Editing a nanobody against a bacterial DUF1858 domain-containing protein

The target is a bacterial DUF1858 domain-containing protein: MAEKTADLNKTLYDLTTEHPEIIEVLFELGFMGVKNPVMRETHGKQMTVKTGCGHLGLDLGQVAATLRAKGYTVKQ

The starting nanobody, numbered sequentially like the target, is: EVQLVESGGGVVQPGGSLRLSCAASGFTISSYQMYWYRQAAGIERELIASIFRSGFTLYVDSVKGRFTISRDNSENTMYLQMNSLRAEDTGLYYCASVRTVPRGGRLRAITYWGQGTLVTVSS

Structure prediction before any mutation:
Amino acid sequence: MAEKTADLNKTLYDLTTEHPEIIEVLFELGFMGVKNPVMRETHGKQMTVKTGCGHLGLDLGQVAATLRAKGYTVKQ
Amino acid sequence: EVQLVESGGGVVQPGGSLRLSCAASGFTISSYQMYWYRQAAGIERELIASIFRSGFTLYVDSVKGRFTISRDNSENTMYLQMNSLRAEDTGLYYCASVRTVPRGGRLRAITYWGQGTLVTVSS
Repeated sequence: MAEKTADLNKTLYDLTTEHPEIIEVLFELGFMGVKNPVMRETHGKQMTVKTGCGHLGLDLGQVAATLRAKGYTVKQ
Repeated sequence: EVQLVESGGGVVQPGGSLRLSCAASGFTISSYQMYWYRQAAGIERELIASIFRSGFTLYVDSVKGRFTISRDNSENTMYLQMNSLRAEDTGLYYCASVRTVPRGGRLRAITYWGQGTLVTVSS
């Protein structure tokens, strides 16, 4: 099992492909489209966690803290 | 006391148009993520369009170019303009509101649903 590193500069498509289990975590944070594979393959290739936070009105630091609490090493 | 009420569904011929409304109460519609989902018989509810707090919009490919999501903050109402309707667009259309709040030091999204409005596309 590879280390649980969440690079927030990667696209949502790449991040969820590398770490499929992160889909549920992102969905629980409010990234509702991430469970839809068509959205991952289209919009998810053009959006990162960082840009998504801007659109959703979420604080990136709090998102990073939530990911760390789920056992991820977070690269910002 | 969050409430979402969809309206504007009906029977329409292929190629036709409908405008769905989602009237919100108990919160300010522009402060949260807003979504349209649909559910056809025998299929799980699917996300079709979203409008983010920023105003940024996303669509699944099957509706892109035909459907337009929008909101009117003065009426606290979200809309879905559906053009060039097809038989496969038939289904129960739901609006949803997503609020992401801190809970125990972690962020967690909470989703509220309307009851749905039926769209039937048939000749």

All structures and binding effects here are model predictions, and experiments might show something different.

The first mutant combines L58G in CDR2 with A109I in CDR3. In the parent, the best design so far, binder L58 rests against target M39 and H43, while A109 forms a backbone-to-backbone hydrogen bond with target E28. The pair is predicted to be severely damaging, leaving no reliable binding pose. Glycine removes a packing side chain and isoleucine may crowd a close backbone pairing, so either could be responsible.

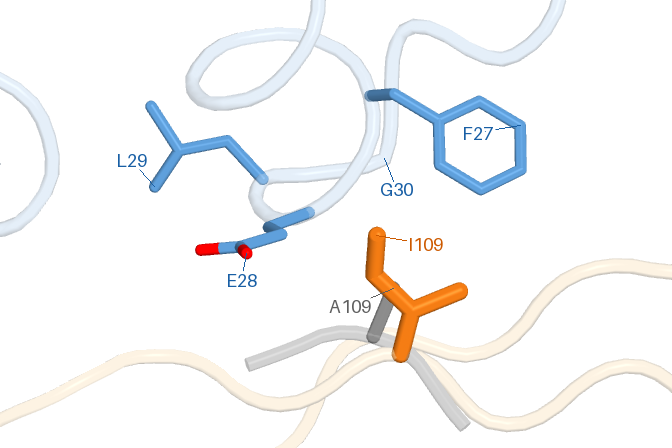
A109I beside target F27, E28, L29 and G30, with the old side chain gray, the new one orange and the target's residues blue. Throughout, dashed lines are the polar contacts of just the one model drawn; the text goes by what most predictions agree on, which may be fewer bonds.

L58S is next paired with T100W in CDR3. Binder L58 touches target M39 and H43, and T100 hydrogen-bonds to the backbone of target L29 while lying against target L58. This mutant is also predicted to be highly damaging, and its position on the target is uncertain. Serine may offer too little nonpolar surface, or tryptophan may not fit where a small threonine sits.

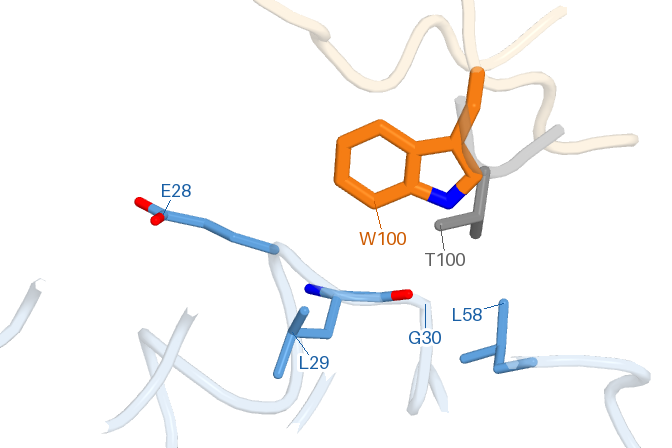
T100W, laid onto the parent's pose, near target E28, L29, G30 and L58.

Another mutant carries F52H in CDR2 and L107V in CDR3. F52 lies against target H55 and L56. L107 nestles among target L29, Q62 and V63, with its backbone hydrogen-bonded to target T66. Together the edits are predicted to be strongly damaging. No dependable complex emerges, perhaps because one hydrophobic contact becomes more polar while the other loses reach.

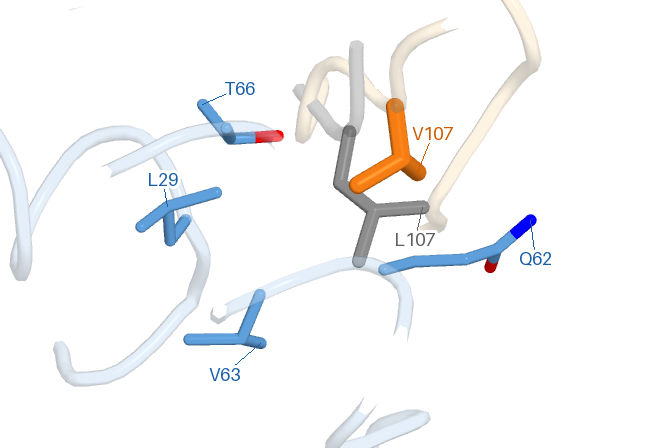
L107V with target L29, Q62, V63 and T66.

L107H changes only the leucine that sits among target L29, Q62 and V63. The single edit is predicted to be severely damaging, and the nanobody can no longer be placed with confidence. This largely nonpolar patch probably suits an aliphatic side chain much better than a flat, polar ring that needs hydrogen-bond partners when buried.

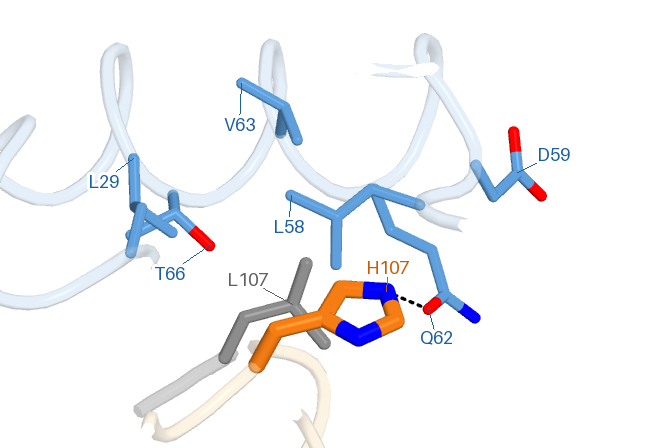
L107H among target L29, L58, D59, Q62, V63 and T66.

R106I replaces a CDR3 arginine that touches target A69 and lies near the positive charge of target K70. The edit is predicted to be advantageous, and this mutant becomes the parent. I106 settles against target T66. The gain plausibly comes from removing repulsion between like charges, and the new packing may also contribute.

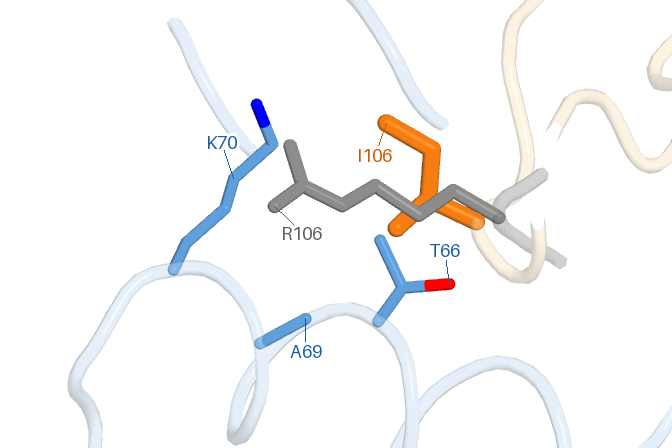
R106I near target T66, A69 and K70.

V101I enlarges a CDR3 valine that has no consistent contact with the target. It is predicted to be tolerated, with no real change, so the parent stays. The isoleucine finds no steady partner either, which probably explains why the extra carbon matters little.

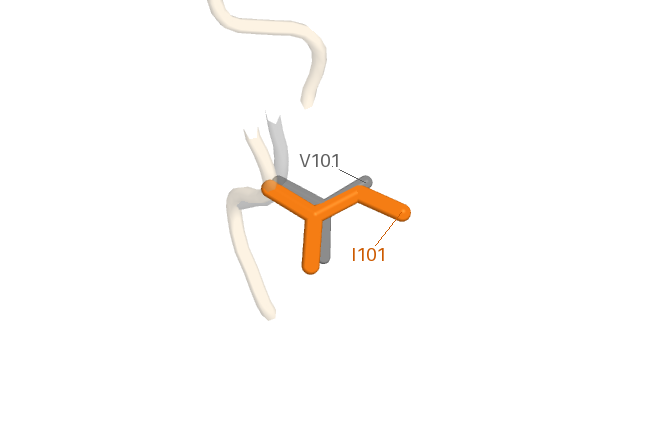
V101I, with no target residue near enough to be drawn.

In CDR2, F56L swaps out an aromatic ring that lies against target M47 and H55. The swap is predicted to be advantageous and is carried forward with R106I. Binder L56 keeps the contact with target H55, and binder F52 takes over target M47, although binder L47 and L58 lose touch with target M39. A smaller side chain may let the loop seat more comfortably, but this mix of gains and losses does not clearly explain the result.

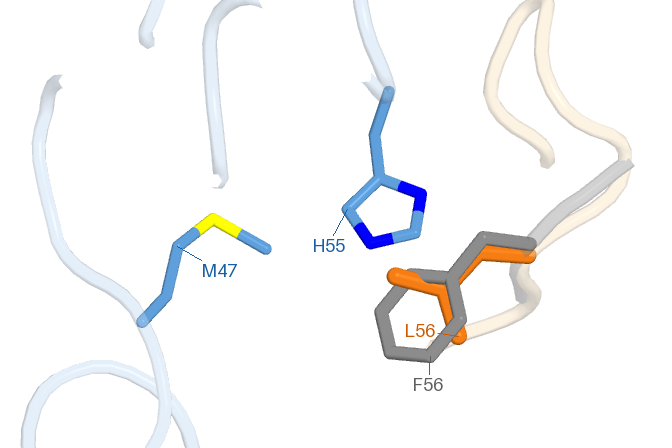
F56L beside target M47 and H55.

R53K in CDR2 comes together with L107I. R53 pairs its backbone with that of target H55 and touches target L56, while L107 meets target L29, Q62 and V63 and bonds through its backbone to target T66. The combination is predicted to be damaging and is dropped. Both new residues retain those contacts, but binder T100 loses its hydrogen bond to the backbone of target L29. Isoleucine branches closer to the backbone than leucine and might shift CDR3, though an effect of the lysine cannot be excluded.

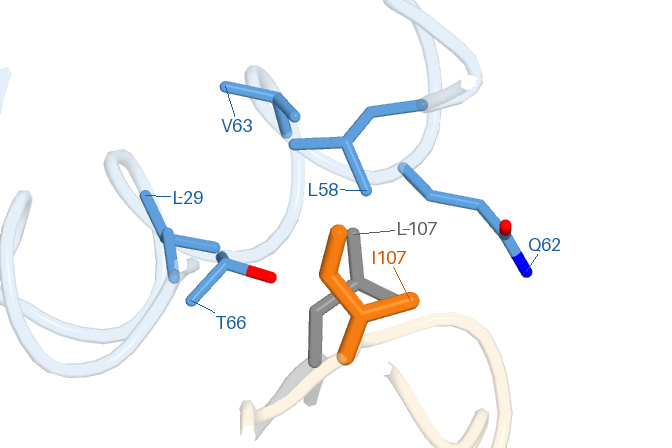
L107I among target L29, L58, Q62, V63 and T66.

The next mutant joins L56T to A109I. Binder L56 leans on target H55, and A109 makes the backbone hydrogen bond with target E28. These edits are predicted to be very damaging, with no trustworthy bound arrangement. Both mutants containing A109I fare this way, which casts suspicion on bulk at that position, but the edit is never tested alone and the smaller, polar threonine could also be costly.

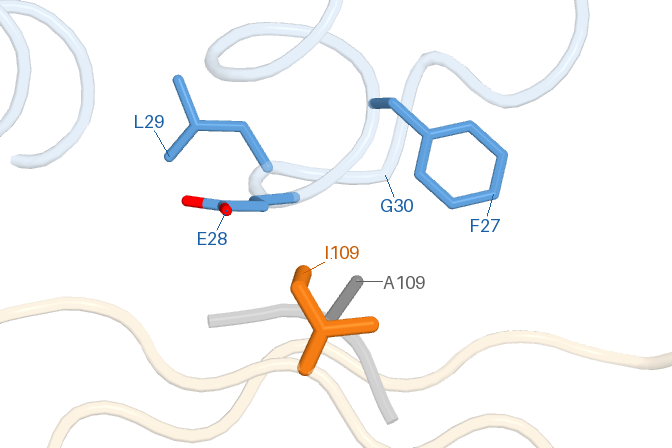
A109I next to target F27, E28, L29 and G30.

Q33N in CDR1 and F52L in CDR2 shrink two side chains facing the same patch. In the current parent, Q33 touches target L56, and F52 touches target M47, H55 and L56. The pair is predicted to be strongly advantageous, and both edits enter the parent. N33 keeps its packing and adds a hydrogen bond to the backbone of target L56, while L52 holds target H55 and L56 but releases M47. Elsewhere, binder R53 gains packing against target G57 and a hydrogen bond to its backbone, and the backbone of binder L47 bonds to target N36. The smaller residues may allow a closer fit, although the credit cannot be divided between them.

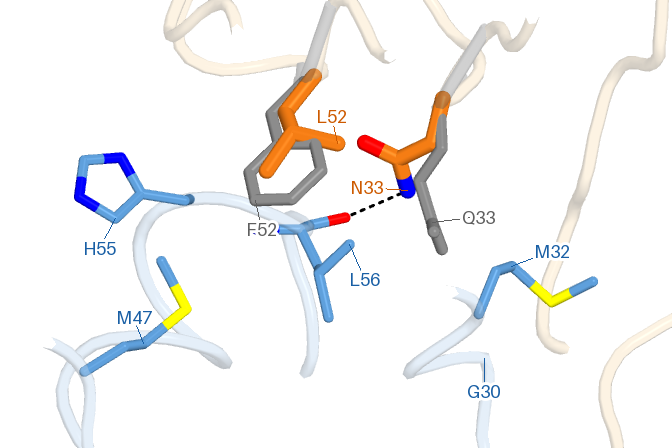
F52L and Q33N with target G30, M32, M47, H55 and L56.

T111Q lengthens a CDR3 threonine that only grazes target M32. Glutamine is predicted to be tolerated but neutral, and it is not kept. It makes fuller contact with target M32, a gain that may be offset by the cost of ordering a longer, flexible side chain.

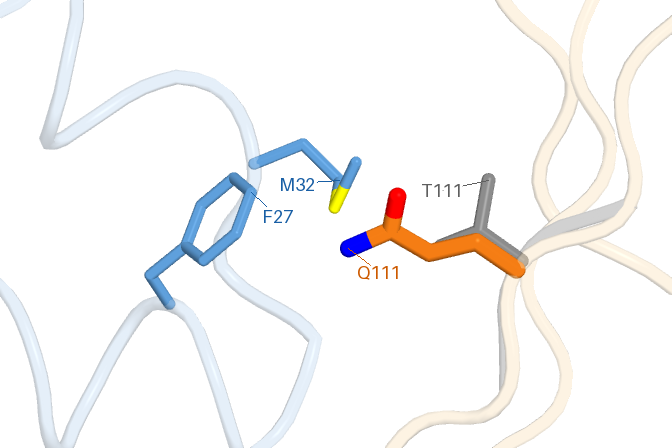
T111Q near target F27 and M32.

L56I alters the branching of the binder leucine that rests on target H55. The edit is predicted to be tolerated, leaving the mutant about level with the parent, which is retained. I56 touches the same histidine, suggesting that either shape supplies enough nonpolar surface here.

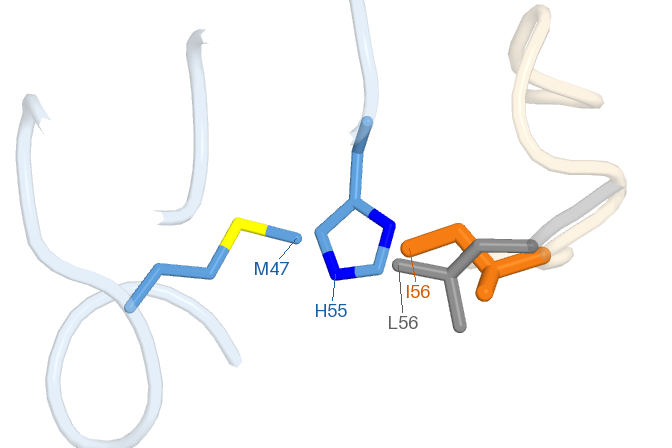
L56I beside target M47 and H55.

V101I is made again, now in the parent carrying F56L, Q33N and F52L, where the valine still lacks a lasting target contact. Once more it is predicted to be tolerated without benefit, and valine stays. I101 likewise makes no regular contact, so this position appears to lie outside the working interface.

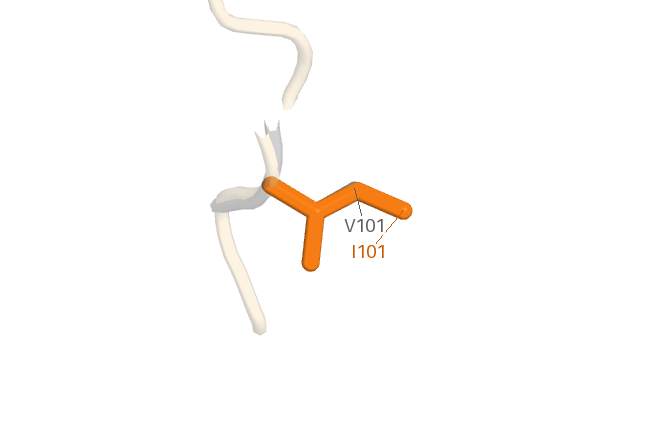
V101I, with no target residue in drawing range.

N33H replaces the asparagine that both touches target L56 and hydrogen-bonds to its backbone. Histidine here is predicted to be severely damaging. It preserves the packing but loses the hydrogen bond, probably because its bulkier ring cannot present a donor where the short amide does.

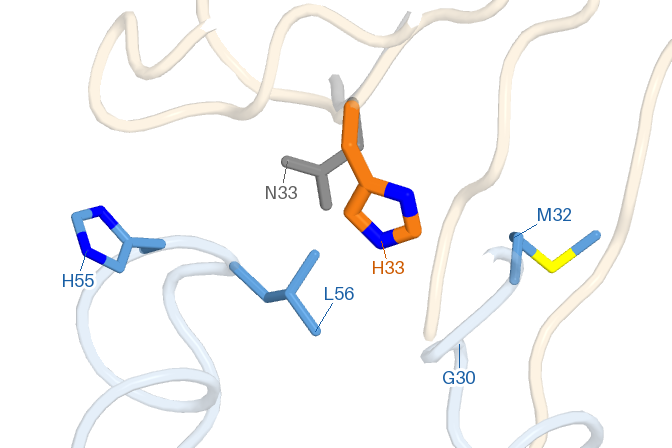
N33H with target G30, M32, H55 and L56.

N33F puts a nonpolar ring in place of that same asparagine, the partner of target L56. This edit too is predicted to be highly damaging, and N33 remains. F33 spreads across target G30, L56 and L58, and binder Y35 gains a hydrogen bond to the backbone of target G30, yet the bond to target L56 is gone. Glutamine, histidine and phenylalanine all lack that bond, which suggests that a small, precisely placed polar group is worth more here than broader packing.

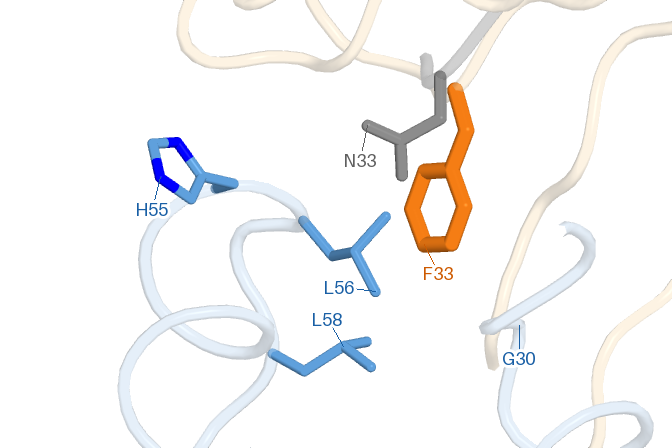
N33F with target G30, H55, L56 and L58.

Y59F removes the hydroxyl from a CDR2 tyrosine whose backbone hydrogen-bonds to target H43. The removal is predicted to be tolerated, making no appreciable difference, and the parent keeps its tyrosine. F59 forms the same bond, as expected for an interaction made by the main chain.

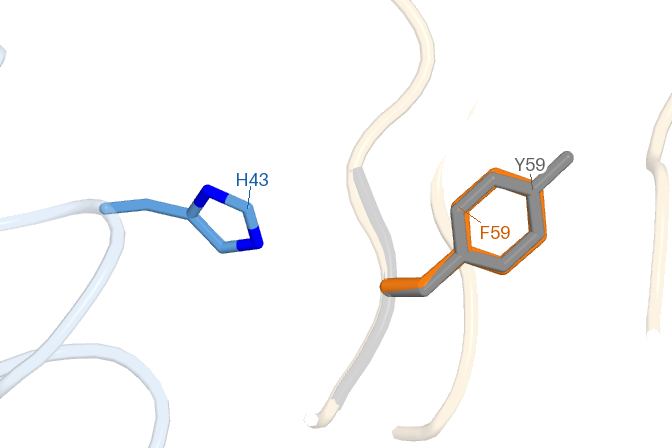
Y59F beside target H43.

S50R introduces a long, charged side chain at a CDR2 serine that just brushes target M39. The mutant is predicted to be damaging and is set aside. R50 hydrogen-bonds to target H43, but the backbone of binder L47 loses its bond to target N36. Making room for arginine may disturb the neighboring framework contact by more than the new bond repays.

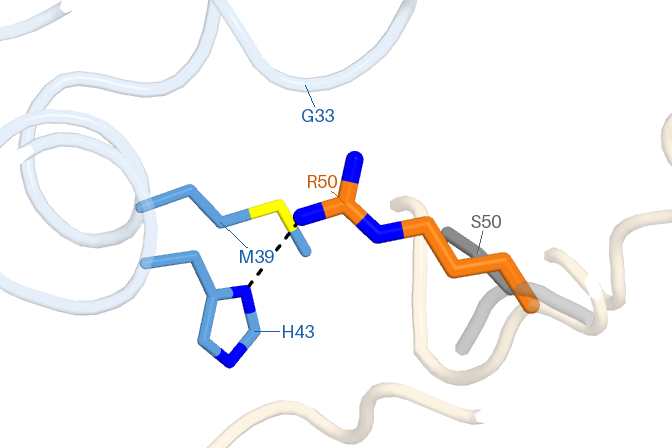
S50R near target G33, M39 and H43.

The best design overall carries Q33N, F52L, F56L and R106I. Its interface is modelled with confidence, and it is predicted to be far better than the starting nanobody.

Its sequence is: EVQLVESGGGVVQPGGSLRLSCAASGFTISSYNMYWYRQAAGIERELIASILRSGLTLYVDSVKGRFTISRDNSENTMYLQMNSLRAEDTGLYYCASVRTVPRGGILRAITYWGQGTLVTVSS

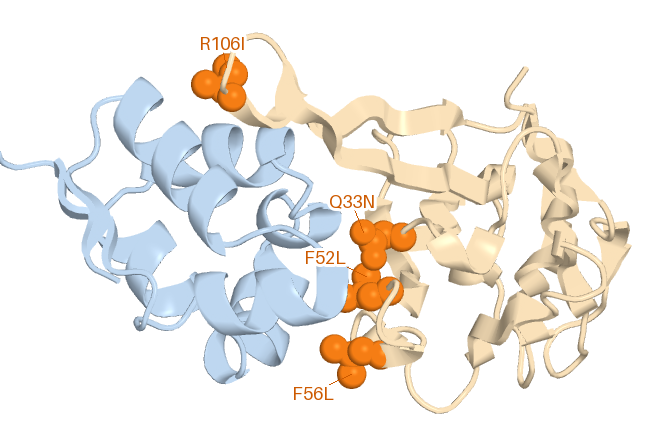
The whole final complex, with the target pale blue, the binder pale orange and the side chains that differ from the start as orange spheres.

Against this target, the predictions favor compact side chains around target H55, L56 and G57. On the binder, that means asparagine at 33 to reach the target backbone, together with leucine at 52, and leucine or isoleucine at 56, while R53 and S54 pair their backbones with target H55. In CDR3 they favor leucine at 107 against target L29, Q62 and V63, and an uncharged, nonpolar residue such as isoleucine at 106. Binder T100 and A109 hydrogen-bond to the target backbone at L29 and E28 and seem best left small, though the evidence comes only from paired edits. Binder Y35 and V98 cover target M32, and binder L47 and residues 58 to 61 meet target N36, V38, M39 and H43.

The predictions argue against rings at binder position 33, histidine at 107, arginine at 50 and positive charge beside target K70, and less certainly against shrinking binder L58. Modest edits at binder positions 59, 101 and 111 are expected to change little. Across the site, the predictions favor preserving hydrogen bonds that involve the backbone over adding contacts at their expense.